# An antibody against the strand edge of a DUF6898 protein

The site on this DUF6898 domain-containing protein from Alphaproteobacteria posed a mixed chemical problem. Greasy side chains lay among negatively charged glutamates, on β-strands and their adjoining loops. Covering nonpolar surface generally helps proteins associate, but stripping water from a charge or a backbone polar group is costly unless a partner takes its place.

Target sequence: MAVGKGEYIIEFVPVGNSMKVSVFDTETLTEVSIVGPVKASRLDLQKTAIQKMHYVLEKNKAEKIRAAQREPNKKRGIIV

Starting antibody Fv: VH: QVQLQESGPGLVKPSETLSLTCTVSGFSVSSFTVHWVRQAPGKGLEWLGVIFRNGNTRYNTPFTSRLTISVDTSKNQFSLKLSSVTAADTAVYYCARAKKFAWDHWGQGTLVTVSS VL: EIVLTQSPDFQSVTPKEKVTITCRASQSVDKSLHWYQQKPDQSPKLLIKHASTLQSGIPSRFSGSGSGTDFTLTINSLEAEDAATYYCQQSLLLPLTFGQGTKLEIK

Folding the sequences together gives this model.
Amino acid sequence: MAVGKGEYIIEFVPVGNSMKVSVFDTETLTEVSIVGPVKASRLDLQKTAIQKMHYVLEKNKAEKIRAAQREPNKKRGIIV
Amino acid sequence: QVQLQESGPGLVKPSETLSLTCTVSGFSVSSFTVHWVRQAPGKGLEWLGVIFRNGNTRYNTPFTSRLTISVDTSKNQFSLKLSSVTAADTAVYYCARAKKFAWDHWGQGTLVTVSS
Amino acid sequence: EIVLTQSPDFQSVTPKEKVTITCRASQSVDKSLHWYQQKPDQSPKLLIKHASTLQSGIPSRFSGSGSGTDFTLTINSLEAEDAATYYCQQSLLLPLTFGQGTKLEIK
């Protein structure tokens, strides 16, 4: 998957000796965060946070598909 | 027809709270974010903050202690409150909608003057 | 914070000429860079989104290019109505930031 296609916005917030990196997707309004060392490469932290975003977005899509399939199957089982 | 319109008092006294409303129509707030941007007279544009449909906000660093952005979805209204204002807060205030963080529709802007 | 530096601050131009405005970011913003036009006493108007995508309804004489830190807005054949102030804006990192603006006026 290409990075940035979902129009992500990124925020770095230092918290003590840690860095919180948040990624926001405006299409789905999904927010994910990771925490790493404050001295770690910001580029590496950003890549990790974006990978987590991709995982969460794919997981959410799969759950929506499964839910939609269960609802039609339940309706098919109803005896008139 | 997408529309955004700012409203509120044009004059606010120093140390008081600036309060503005942005009334929106013609789009689903679940598909767009709404941002506040200001422009001091003769100066450039300054991003103030954003509110997402889940109620989460993000503010520009200098404003984190003074700024509150909120939404009333039943009225299609966004609000901005900026506390403890000074003359430096005199500006035209805009609300704007974004998809993928490009602001494709802006309100007309409202001038707020901070003066005794 | 990502600082966007535009060049020039001001330019006086003759109609029909090609105009180039640059925006340099203090660190990479990839293609998350947008251009706005603002005429006196008006709201900003989106011209170019994501470095090079022309916004619907914007004349084709406007174009954008660049990636990373260096971006260009081009007006291929300037018209009198293009006299305005132009701003770049980045949307990769919070806080969102604007360039200082480039004012174009007609000779």

All structures and binding outcomes described here were computed, and none came from an assay. Residues are numbered sequentially along each chain rather than by an antibody convention. Binder residues carry VH or VL, and residues without a chain label belong to the target. Each step made one swap in the parent, meaning the best design up to that point.

In the starting model, CDR-L3 lay along the target strand running from I9 to F12. CDR-H2 covered F24, T26 and L29, with VH R58 forming salt bridges to E11 and E31, while CDR-H3 reached E7, I9 and T26.

## CDR-L3 beside the strand

Step 1. The VL L93S variant showed poorer predicted binding. In the parent, this leucine rested against I10 and F12, and with serine the complex could not be placed reliably. A small polar side chain probably could not cover that nonpolar patch, and leucine stayed.

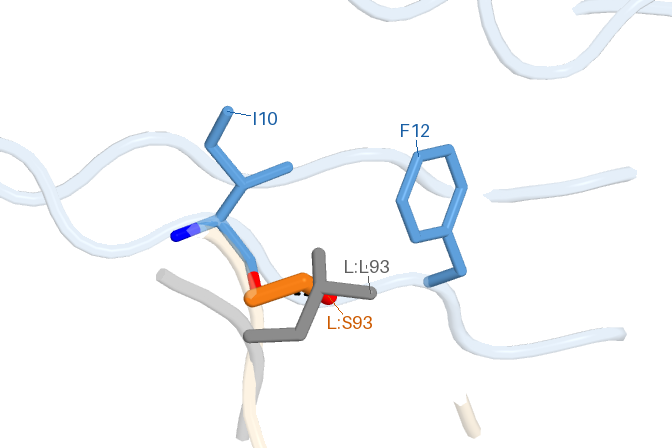
VL L93S, with the old side chain in gray, the new one in orange, and target residues I10 and F12 in blue. Dashes in these pictures mark polar contacts in a single prediction; only those that persist from model to model count as bonds in the text.

Step 2. With VL S91D, the modelled complex stayed about as strong as before. Serine had only grazed Y8 and I9, and aspartate did the same while also brushing G6. Elsewhere, hydrogen bonds appeared from VH K100 to T26 and from VL S32 to the G6 backbone, but CDR-H3 lost packing against E7 and I9. These changes may have cancelled out, and the swap was not kept.

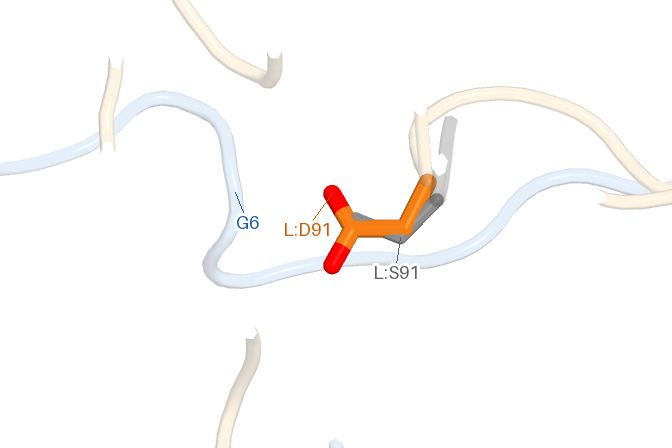
VL S91D, shown with target residue G6.

Step 3 tried VL S91W, and binding to the target dropped, per the model. Where serine had sat lightly beside Y8 and I9, tryptophan left no dependable bound arrangement. Since aspartate had been tolerated, bulk was the likelier difficulty. The parent kept its serine.

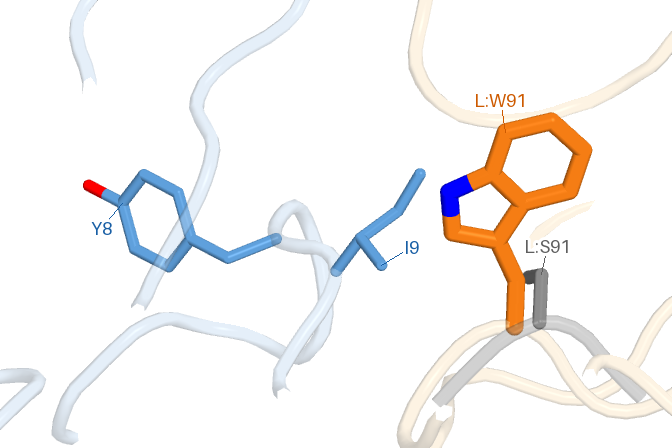
VL S91W beside target residues Y8 and I9.

## CDR-L2 and the heavy-chain rim

Step 4. With VL H50K, the predicted association seemed to hold. This CDR-L2 histidine had no lasting contact with the target, whereas lysine lay against E7 and formed a salt bridge to it. Meanwhile, VH F101 lost its contact with I9. An exposed ion pair often barely repays the cost of shedding water, which may explain why the new bridge brought no net gain. The parent was unchanged.

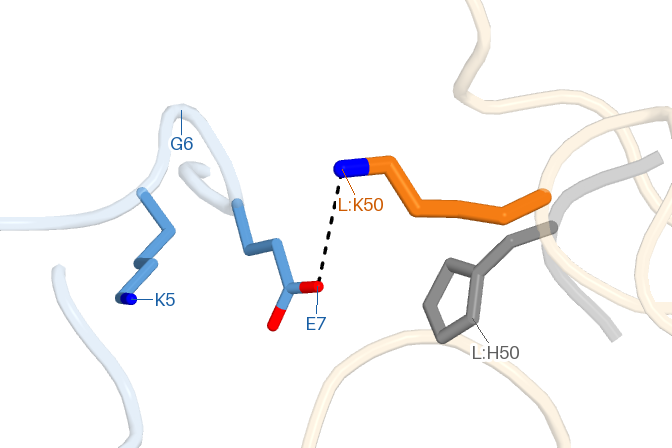
VL H50K near target residues K5, G6 and E7.

Step 5. When VH S30R was introduced into the parent, computed binding held steady. Neither serine nor arginine at this CDR-H1 position engaged the target consistently. A positive charge without a partner apparently did little even for an acidic site, and the swap was set aside.

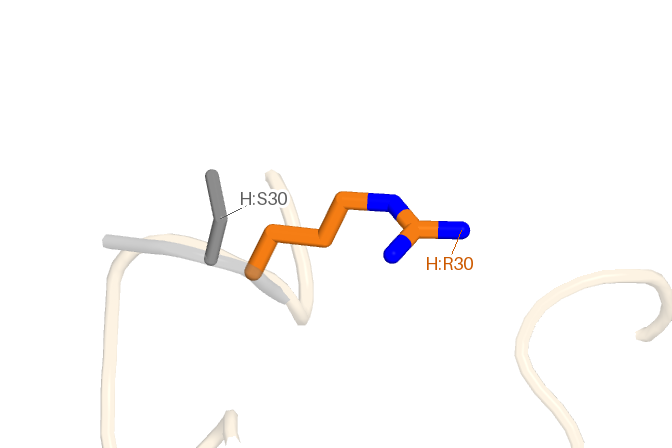
VH S30R, with no target residue near enough to draw.

Step 6. The VL H50Y variant showed better predicted binding and became the parent. Unlike histidine, tyrosine settled against E7. In addition, VH T33 met L29 and VH K100 met T26, although VL L92 lost its packing against I10. Lysine had also reached E7 without benefit, so touching that residue was not enough. The broad aromatic ring may have fitted better against the glutamate's methylene groups, or the adjustments elsewhere may have supplied the gain.

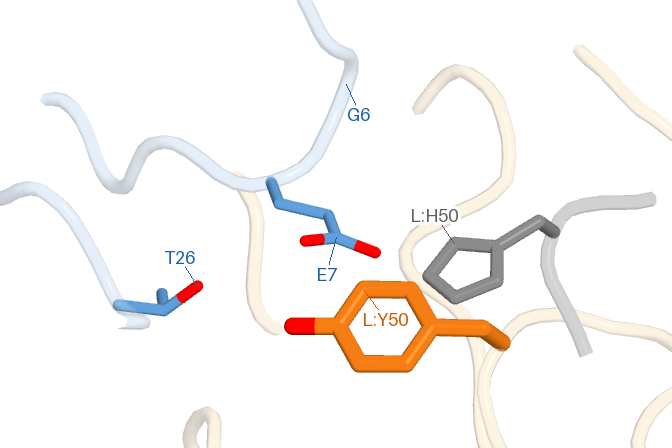
VL H50Y with target residues G6, E7 and T26.

Step 7. Owing to VH N56Y, the modelled complex weakened. The CDR-H2 asparagine had just brushed E31, while tyrosine found no steady partner and the binder shifted on the target. VH F52 gained contact with T26, and VH R53 traded its hydrogen bond to the T28 backbone for bonds to the T26 and E27 backbone. The contacts of VH T33 with L29 and VH K100 with T26 disappeared. The cost may have come from this repositioning, and asparagine stayed.

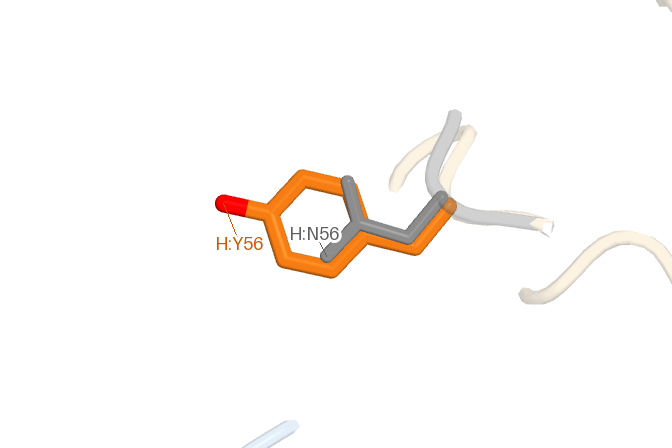
VH N56Y, with the old binder laid onto the new pose and no target residue close enough to draw.

## CDR-H3 and CDR-L3 around E7 and I9

Step 8 tried VH K100T, and binding fell, per the model. In the parent, this CDR-H3 lysine formed salt bridges with E7 and E27 and leaned on T26. Threonine still touched E7 and T26 but could not pair with either charge. The binder shifted, gaining CDR-L3 contacts with I9 and I10 while losing heavy-chain contacts with T28 and L29. The missing charge was a plausible cause, and lysine was retained.

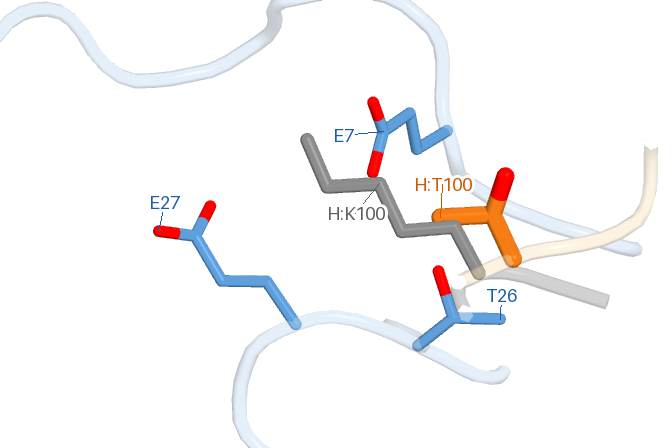
VH K100T among target residues E7, T26 and E27.

Step 9. With VL L94D, the predicted association seemed to deteriorate sharply. The CDR-L3 leucine had nestled against I9, E11 and F24, with its backbone hydrogen-bonded to that of I10. The aspartate variant yielded no trustworthy pose. A carboxylate in largely nonpolar surroundings, next to the like charge of E11, would be expected to fit poorly. The swap was discarded.

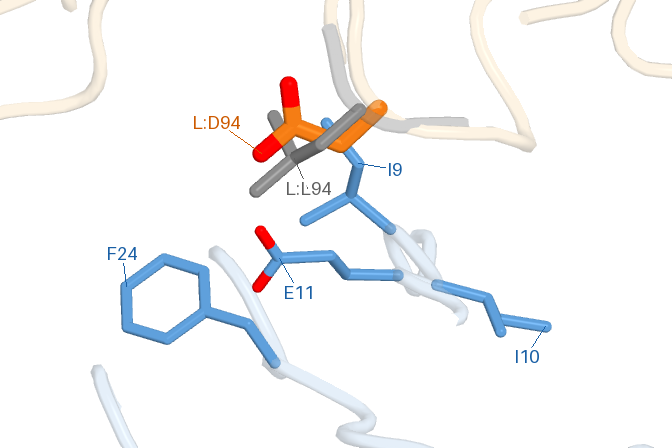
VL L94D with target residues I9, I10, E11 and F24.

Step 10. When VH F101L was introduced into the parent, computed binding improved. The CDR-H3 phenylalanine had touched I9 and T26, whereas leucine touched E7 and I9. In CDR-H2, VH F52 reached I9, VH N54 reached L29, and VH R53 bonded to the backbone of E27 in place of T28. VH T33 let go of L29, as VH K100 did of T26. The smaller, still hydrophobic side chain may have let the neighbouring loop seat better. The swap was carried forward, making the parent VL H50Y + VH F101L.

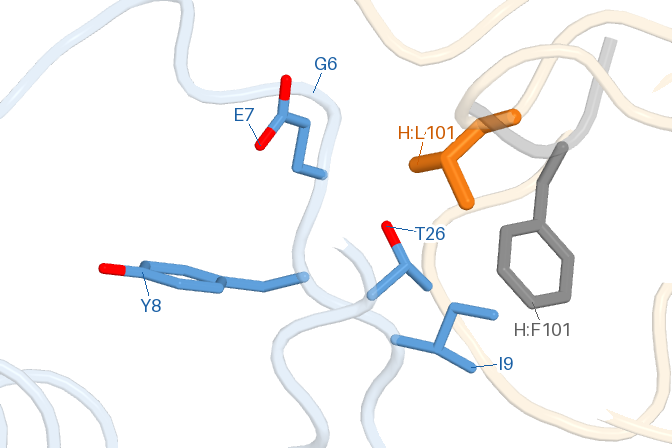
VH F101L near target residues E7, I9 and T26, with the old binder laid onto the new pose.

## Contacts with the acidic loops

Step 11. The VH R53K variant showed essentially unchanged predicted binding. Lysine reproduced what arginine had done from CDR-H2, donating hydrogen bonds to the backbone of T26 and E27 and lying against L29. VH F52 also picked up T26. Either long, positively charged side chain seemed able to do this job, and the parent kept arginine.

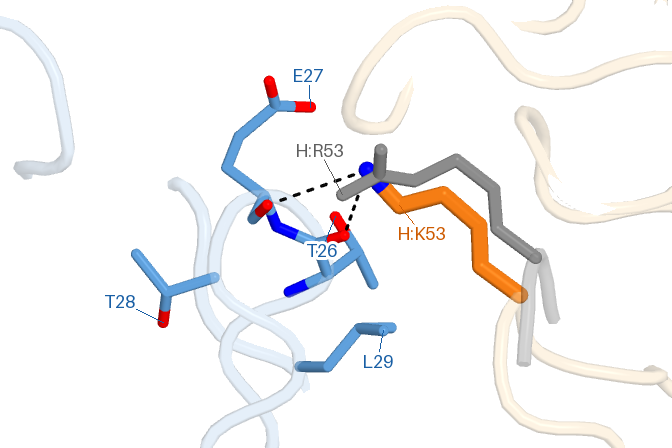
VH R53K beside target residues T26, E27, T28 and L29.

Step 12. Owing to VH K100N, the modelled complex weakened. Asparagine remained against E7 but lacked lysine's salt bridge to it. New contacts from VH L101 to T26 and VL Y50 to E7 did not compensate, and VH N54 lost L29. Both neutral replacements had now preserved contact with E7 yet fared worse, which suggested that the charge mattered here. Lysine again stayed.

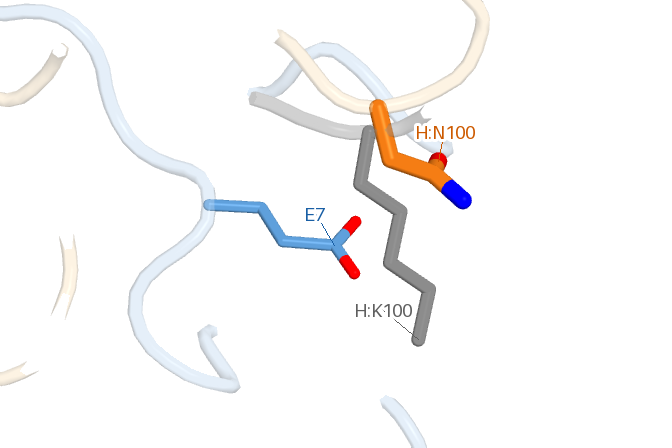
VH K100N beside target residue E7.

Step 13 tried VL Y50W, and binding held steady, per the model. In this parent, tyrosine only skimmed G6. Tryptophan lay against E7, while VH F52 gained T26 and VH N54 lost L29. The position appeared to accept either large aromatic ring, with no clear reward for the extra surface, so tyrosine remained.

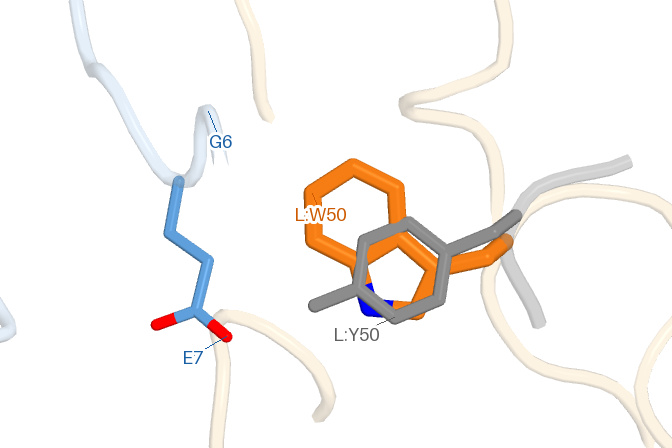
VL Y50W near target residues G6 and E7.

## The nonpolar strand surface and neighbouring T26

Step 14. With VL L92S, the predicted association seemed to deteriorate greatly. Leucine had both hydrogen-bonded to I10, backbone to backbone, and pressed against it. Serine kept the bond and lost the packing. Backbone pairing alone was apparently insufficient at this CDR-L3 position, perhaps because leucine also sheltered the bond from water. The swap was not kept.

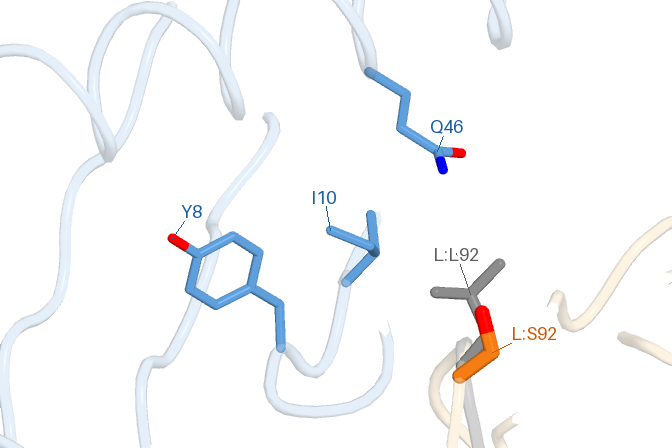
VL L92S with target residues Y8, I10 and Q46.

Step 15. When VL L94F was introduced into the parent, computed binding declined steeply. Phenylalanine kept leucine's contacts with I9 and E11 and its backbone bond to I10, and it added F24. Nearby, VH F52 lost I9 and gained L29, while VL Y50 bonded to the G6 backbone. These contacts did not readily explain so large a loss, although the rigid ring may have crowded VH F52. Leucine stayed, having outperformed both a charged and a bulkier replacement.

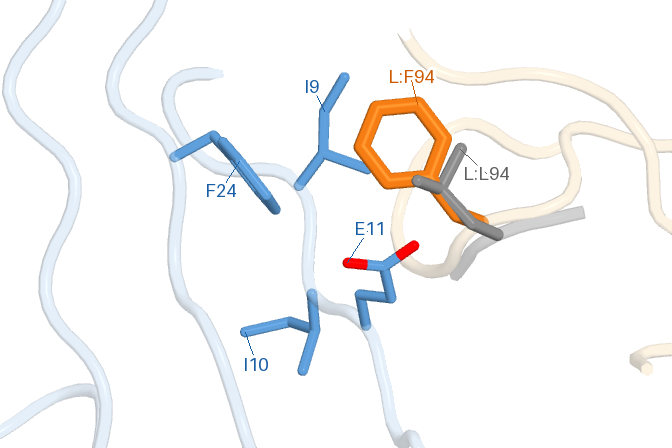
VL L94F among target residues I9, I10, E11 and F24.

Step 16. The VH F52E variant showed far poorer predicted binding. The CDR-H2 phenylalanine had covered I9 and F24, whereas glutamate made no persistent contact. The swap probably gave up nonpolar burial while bringing a negative charge toward an already acidic site. The parent kept phenylalanine.

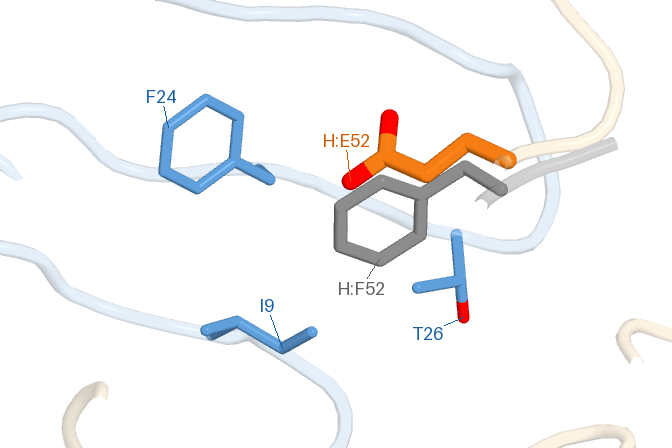
VH F52E with target residues I9, F24 and T26.

Step 17. Owing to VL L92V, the modelled complex weakened. Like serine, valine preserved the backbone bond to I10 without packing against it, and the salt bridge from VH K100 to E7 was also lost. The penalty was smaller than with serine, consistent with nonpolar character helping somewhat and leucine's longer reach helping more. Leucine was retained.

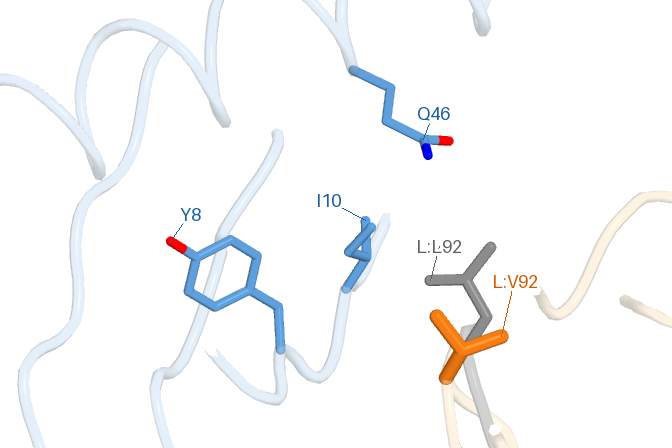
VL L92V with target residues Y8, I10 and Q46.

Step 18 tried VH T33H, and binding rose, per the model. In this parent, the CDR-H1 threonine had no stable contact with the target. Histidine reached T26, resting against it and forming a hydrogen bond to its backbone. Its longer, polar side chain probably closed a gap without disturbing the other contacts, and the swap was kept.

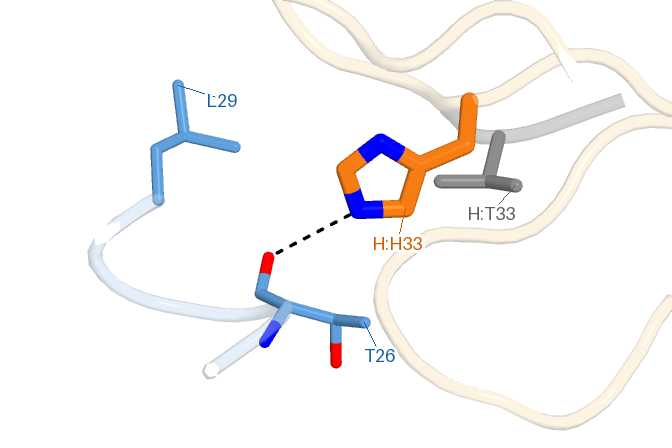
VH T33H near target residues T26 and L29.

## The whole interface

The best design overall was VL H50Y + VH F101L + VH T33H. It ranked far above the start in predicted binding, and its interface was modelled with moderate confidence.

Final sequence: VH: QVQLQESGPGLVKPSETLSLTCTVSGFSVSSFHVHWVRQAPGKGLEWLGVIFRNGNTRYNTPFTSRLTISVDTSKNQFSLKLSSVTAADTAVYYCARAKKLAWDHWGQGTLVTVSS VL: EIVLTQSPDFQSVTPKEKVTITCRASQSVDKSLHWYQQKPDQSPKLLIKYASTLQSGIPSRFSGSGSGTDFTLTINSLEAEDAATYYCQQSLLLPLTFGQGTKLEIK

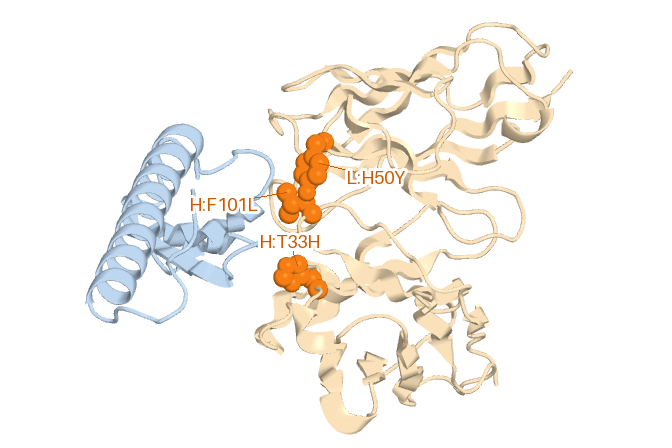
The whole final complex, with the target in pale blue, the binder in pale orange, and side chains that differ from the start as orange spheres.

Along the target strand, the predictions favored leucines at VL 92, VL 93 and VL 94, covering I9 through F12, with the outer two pairing their backbones with I10. Beside them, they favored phenylalanine over an acid at VH 52, and leucine over phenylalanine at VH 101, both against I9.

Around this nonpolar centre, they favored a positive charge at VH 100 for E7 and E27, histidine at VH 33 for T26, arginine or lysine at VH 53 for the loop backbone, and tyrosine or tryptophan at VL 50. VH R58 bridged E11 and E31 in the starting and final models, but its contribution was never tested by a swap.

The changes to avoid, by these predictions, were acids at VL 94 or VH 52, shorter side chains at VL 92 or VL 93, small neutral residues at VH 100, and bulky rings at VL 91, VL 94 or VH 56. Extra positive charge at VH 30 or VL 50 brought no predicted gain. Overall, the models preferred closely sized hydrophobic side chains on the strands, with charges and hydrogen-bond donors fitted to particular partners on the loops.